A tyrosine on a short, arginine-rich helix is the landmark of this site on the target, an ATP-binding cassette domain-containing protein from the Terrabacteria group. The binder is a helical minibinder of 93 residues. Structures and binding outcomes alike are computed here, not measured.

Target sequence: MEGEHPVLTVEGLAVAYGAVEALQPISFSVARGGFLLVLGPNGAGKSTLVRALAGATRVRAGRILLDGRDVTSVPAYRRVRSGITLVPEGRGTLPGLSILDNLELGWHSAPPHRRRPKEERLEEITELFPFLGERLHQDCRTLSGGEMQMLAIARSLLSEPRLLLLDEPSLGLAPQAVGRVYRTLAQLNEAGLAMVLVEQKVVQFRRTPDTSVVLHSGHVMYNEPGRRPSEDELAELYLGGRLAS

Starting binder: SKEDEDLQEDVKFFIKVLKVVLEEFKNSKDQDFYKELKKKMEELEKISPKDTKAQKKKMREIVKFQHDHWIKTGYFSDRIYLAKILAAPVMDQ

In the starting model, binder helix 4 runs from the target's loop around Gly92 to its Tyr77, Arg78 and Arg81. Helix 1 lies along target Leu94, Asp101 and His108, while binder Trp70 and Phe76 cover target Ala56. Each trial edits the parent, meaning the best design so far.

## Trial 1: L86M

In summary, L86M is predicted to be a neutral change. Leu86 in binder helix 4 rests against target Leu105. Methionine, also nonpolar but longer, keeps that contact and reaches target His108 without evident benefit. The starting design remains the parent.

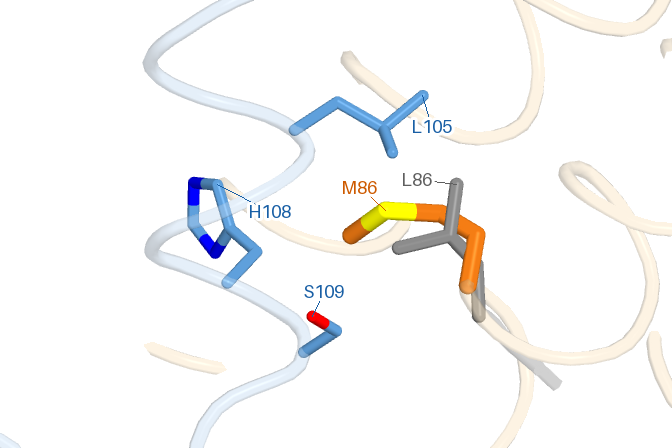
L86M near target Leu105, His108 and Ser109, with the old side chain gray, the new one orange and target residues blue. Throughout, dashed lines are the polar contacts of just the one model drawn; a bond that most other predictions lack is treated as absent in the text.

## Trial 2: A88W

In terms of binding, A88W is expected to leave the binder on par with the parent. Ala88 in helix 4 touches target Tyr77 and Arg81, and tryptophan extends to Pro111 and Pro112 as well. Binder Trp70 loses target Thr57. There seems to be room for the ring but no reward, and it is not kept.

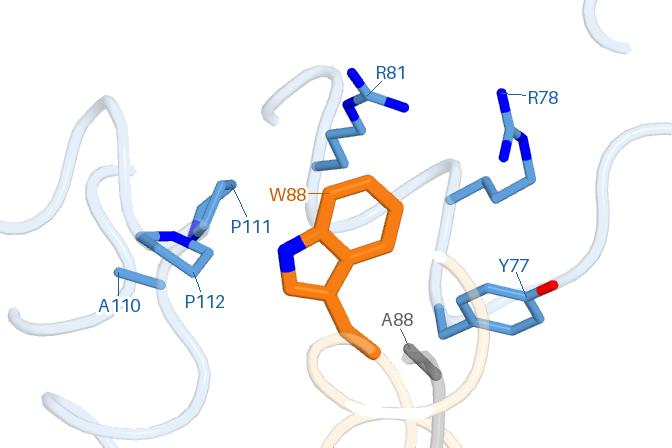
A88W with target Tyr77, Arg81, Pro111 and Pro112.

## Trial 3: Y81V

At a glance, Y81V looks binding-neutral in the prediction. Tyr81 in helix 4 lies against target Ala56, Ala76 and Leu86, whereas the shorter valine holds no lasting contact. The pose shifts: binder His67 meets target Tyr77, while other contacts lapse, including binder Asp92's salt bridge to target Arg78. The contacts do not explain why these losses are tolerated. The parent stands.

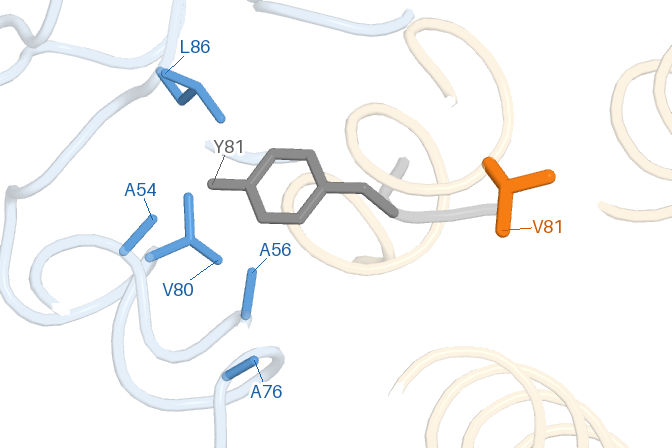
Y81V with target Ala56, Ala76, Val80 and Leu86.

## Trial 4: A88S

Modeling suggests that with A88S the binder retains its affinity. Serine sits against target Tyr77 and Arg81 just as alanine does, so a small polar group appears acceptable here. The edit is not carried forward.

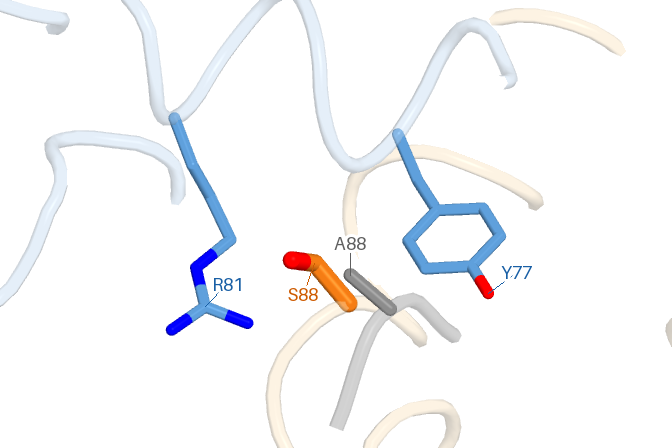
A88S beside target Tyr77 and Arg81.

## Trial 5: M41K

The computed verdict on M41K is a neutral change. Neither methionine nor lysine at this helix 2 position makes sustained contact with the target, which probably explains the indifference. Binder Ile85 picks up target Tyr77, but the parent is unchanged.

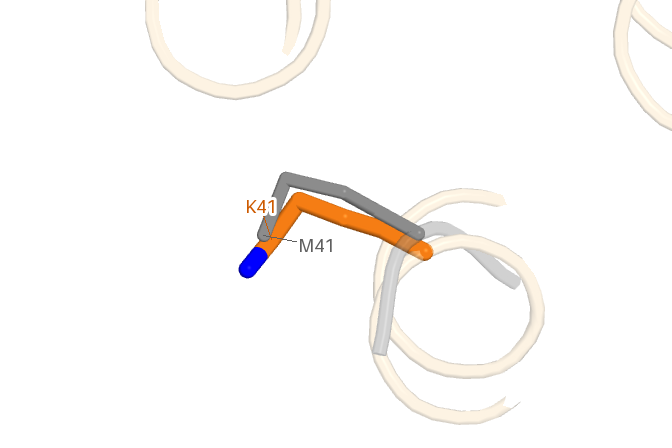
M41K, with no target residue close enough to be drawn.

## Trial 6: F76W

For predicted binding, F76W puts the binder level with the parent. Phe76, in the binder loop before helix 4, contacts target Arg51 and Ala56, and tryptophan adds target Leu86. Elsewhere, binder Pro89 gains target Arg81 and binder Trp70 loses target Thr57. Either aromatic ring seems to cover this patch adequately, and phenylalanine stays.

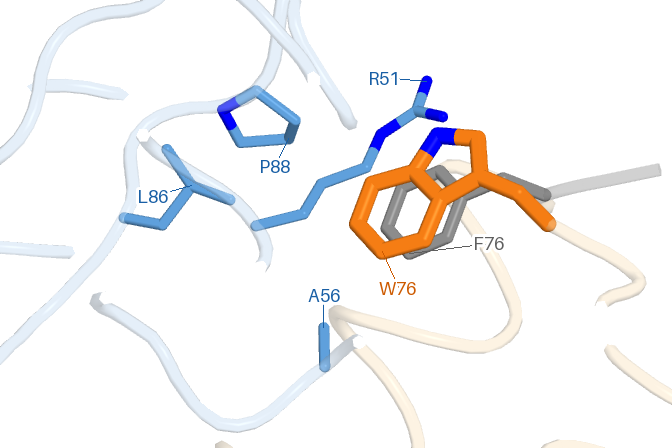
F76W among target Arg51, Ala56, Leu86 and Pro88.

## Trial 7: D92Y

On a quick reading of the model, D92Y seems neutral for binding. Asp92, at the end of helix 4, forms salt bridges with target Arg78 and Arg81, while tyrosine finds no stable partner. Target Tyr77 trades binder Met91 for Ile85. The salt bridges thus appear dispensable in this parent, which is retained.

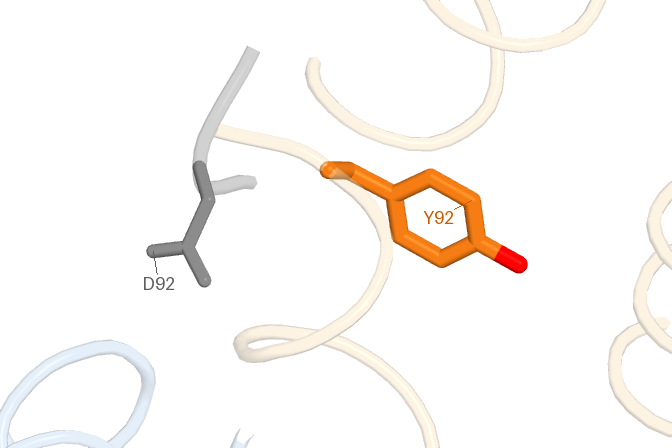
D92Y, with the old binder laid onto the new pose and no target residue near enough to draw.

## Trial 8: V20D

Modeling indicates that with V20D the binder loses affinity. Val20 in helix 1 leans on target Leu94, and aspartate keeps the same neighbor. The likely cost is a carboxylate partly removed from water against a nonpolar side chain. Binder Phe76 also gains target Pro88, and binder Trp70 loses target Thr57. Valine is kept.

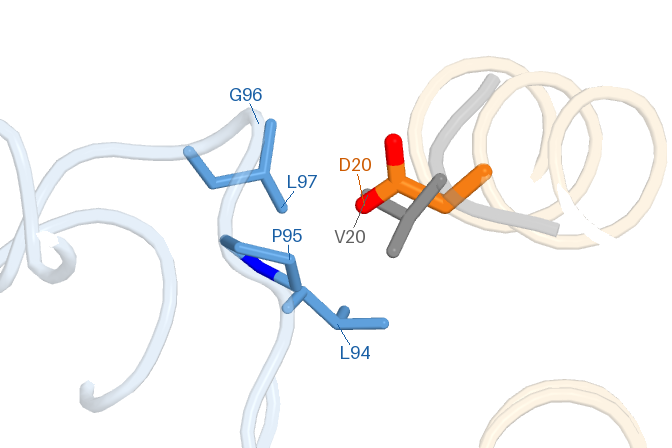
V20D facing target Leu94, Pro95 and Leu97.

## Trial 9: D10R

In summary, D10R is a large predicted improvement. Asp10 in helix 1 has no regular target partner, but arginine reaches the backbone of target His108 and forms a hydrogen bond. Its neighbors engage too: binder Asp6 hydrogen-bonds to target His108 and pairs with Arg115, and binder Glu9 forms a salt bridge with target Lys118. This network plausibly outweighs the repulsion between the new arginine and nearby target Arg115. The variant becomes the parent.

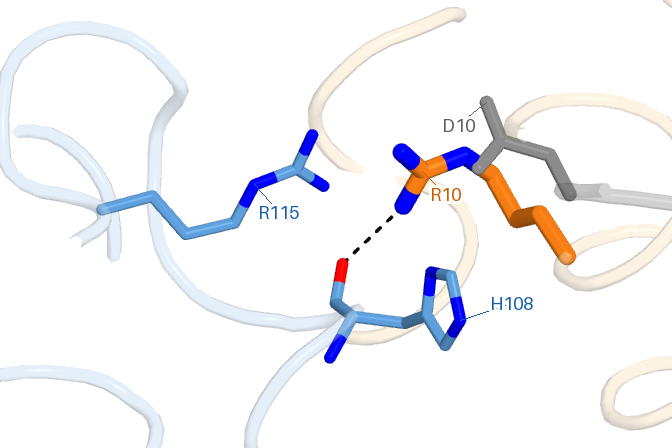
D10R with target His108 and Arg115.

## Trial 10: D92F

In terms of binding, D92F is expected to make the binder far inferior to the parent. Phenylalanine replaces the salt bridges to target Arg78 and Arg81 with packing against those residues and Tyr77. Contacts rearrange around target Pro95, and distant binder Asp6 and Glu9 lose their hydrogen bonds to target His108. Because D92Y removes the same salt bridges harmlessly in the earlier parent, their loss alone is an incomplete explanation, and the disturbance of helix 1 may contribute. Asp92 stays.

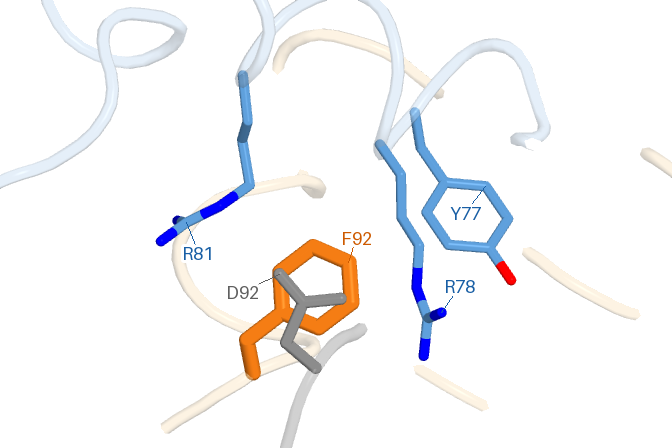
D92F with target Tyr77, Arg78 and Arg81.

## Trial 11: K84I

At a glance, K84I seems to help predicted binding. Lys84 in helix 4 only grazes target Tyr77, whereas isoleucine settles against Ala76 and Tyr77. A branched nonpolar side chain probably suits this methyl group and ring better than a flexible, charged one. Binder His67 also gains target Tyr77, and a backbone hydrogen bond links binder Met91 to target Arg78, though binder Asp78 loses its bond to target Gly92. The edit joins D10R in the parent.

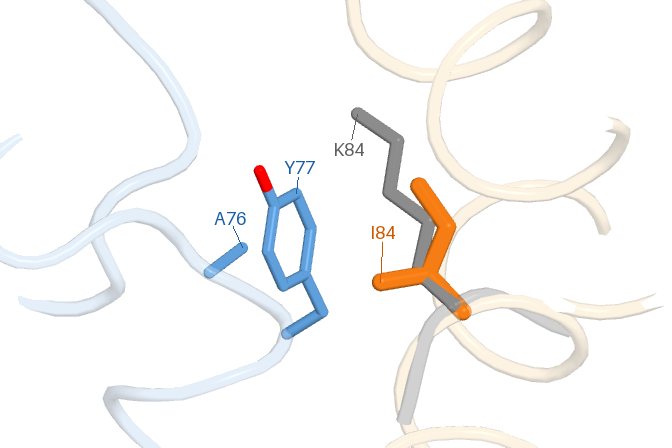
K84I beside target Ala76 and Tyr77.

## Trial 12: D6I

Modeling suggests that affinity holds steady with D6I. Binder Asp6 gives up its hydrogen bond to target His108 and its salt bridge to Arg115, and isoleucine instead lies against target Trp107 and His108. Binder Glu3 takes over the pairing with Arg115, so the gains may offset the losses. The edit is not adopted.

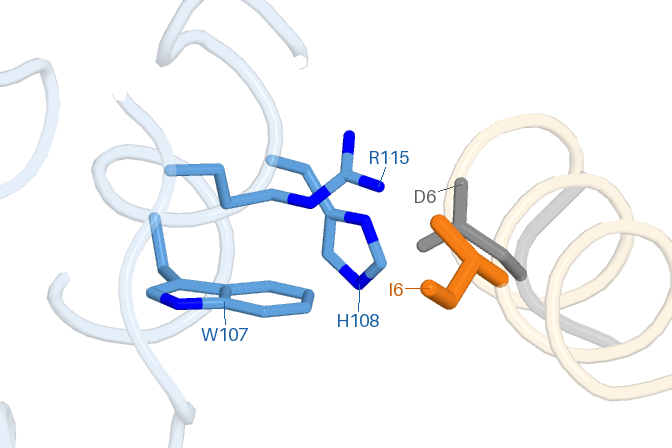
D6I with target Trp107, His108 and Arg115.

## Trial 13: A88S

The computed verdict on A88S, now made in the current parent, is again neutral. Alanine's packing against target Tyr77 gives way to a serine hydrogen bond with that residue's backbone. Such a bond may only repay the cost of taking the hydroxyl out of water. Alanine remains.

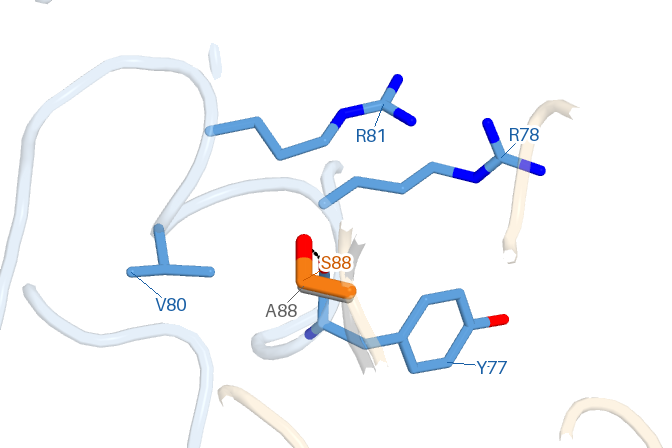
A88S near target Tyr77, Arg78, Val80 and Arg81.

## Trial 14: I84V

For predicted binding, I84V leaves the binder comparable to the parent. Valine keeps target Tyr77 but no longer reaches Ala76. Binder Asp78 swaps a backbone partner, target Arg91 for Gly92, and binder Asp92 loses its packing with target Arg81. Nonpolar contact with Tyr77 may be what matters at position 84. The parent keeps isoleucine.

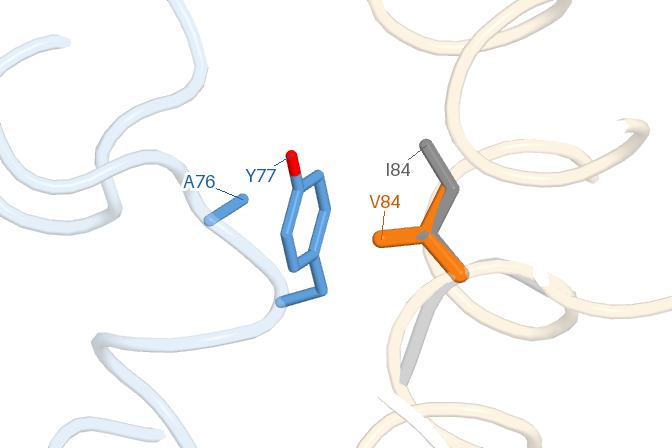
I84V beside target Ala76 and Tyr77.

## Trial 15: I85V

On a quick reading of the model, I85V appears binding-neutral. Ile85 in helix 4 spans target Val80 and Ser109, and valine retains only Val80. Binder Ala88 also closes on Val80, and binder His67 on target Ala76, perhaps compensating for the smaller side chain. The parent is unchanged.

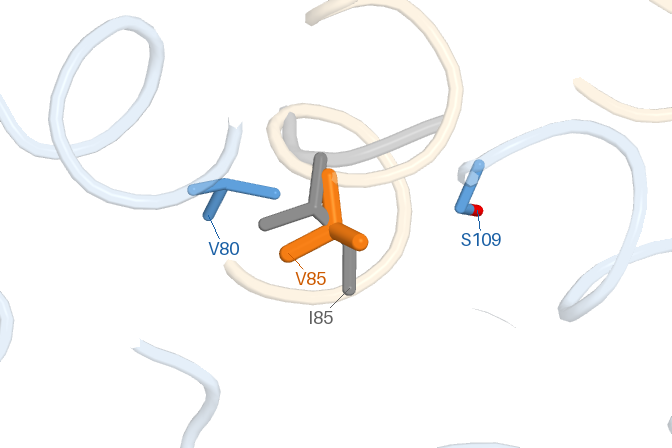
I85V with target Val80 and Ser109.

## Trial 16: K64Q

Modeling indicates that with K64Q the binder keeps its affinity. Lys64 in helix 3 just brushes target Tyr77, and glutamine hydrogen-bonds to it. Binder Ile84 meanwhile loses target Ala76, and binder Met91 its bond to target Arg78, which may cancel the gain. The edit is set aside.

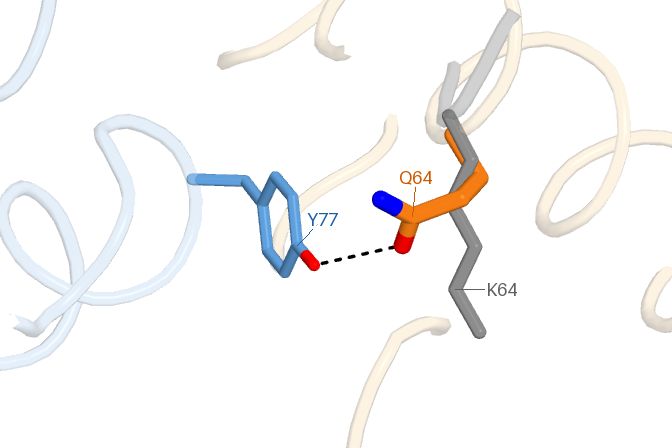
K64Q next to target Tyr77.

## Trial 17: F13L

In summary, F13L is a predicted improvement. Phe13 in helix 1 contacts target Asp101, Glu104 and His108, and leucine keeps Asp101 and Glu104. Binder Asp6 exchanges its hydrogen bond to target His108 for packing against Trp107 and His108, and binder Asp78 regains its bond to the target's Gly92 backbone. The smaller side chain may let helix 1 seat more comfortably, although the contacts alone do not establish this. The edit is carried forward.

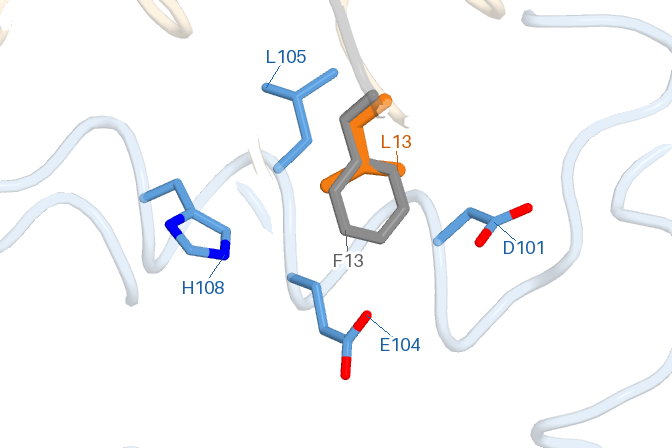
F13L with target Asp101, Glu104, Leu105 and His108.

## Final design and target preferences

The best design overall combines D10R, F13L and K84I. It is predicted to bind far better than the start, and its interface is modeled with confidence.

Final binder: SKEDEDLQERVKLFIKVLKVVLEEFKNSKDQDFYKELKKKMEELEKISPKDTKAQKKKMREIVKFQHDHWIKTGYFSDRIYLAIILAAPVMDQ

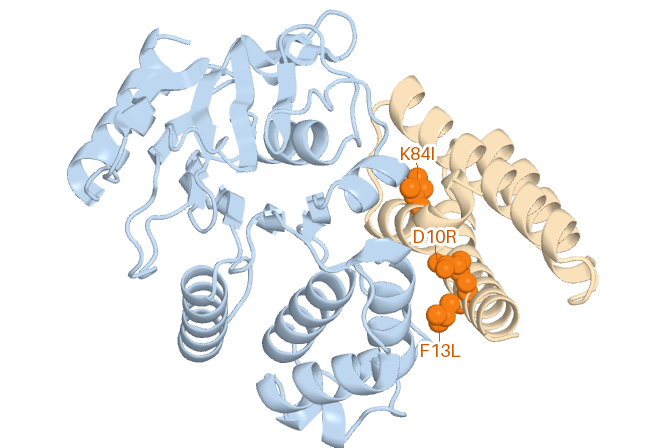
The whole final complex, with the target pale blue, the binder pale orange and side chains that differ from the start as orange spheres.

On binder helix 1, the predictions favor arginine at position 10 to reach the target's His108 backbone, with acidic neighbors to pair with target Arg115 and Lys118. They prefer leucine to phenylalanine at 13, and nonpolar valine at 20 against target Leu94. On helix 4, they favor isoleucine or valine at 84 against target Tyr77.

Binder Asp78, Arg79 and Leu82 hold the target loop around Gly92, and binder Lys16 pairs with target Asp101, though no trial tests these positions. Binder positions 6, 64, 76, 81, 85, 86 and 88 tolerate the substitutions tried, and extra contacts there bring no predicted gain. The models argue against aspartate at 20 and, with Arg10 in place, against phenylalanine at 92, where aspartate complements the target's Arg78 and Arg81.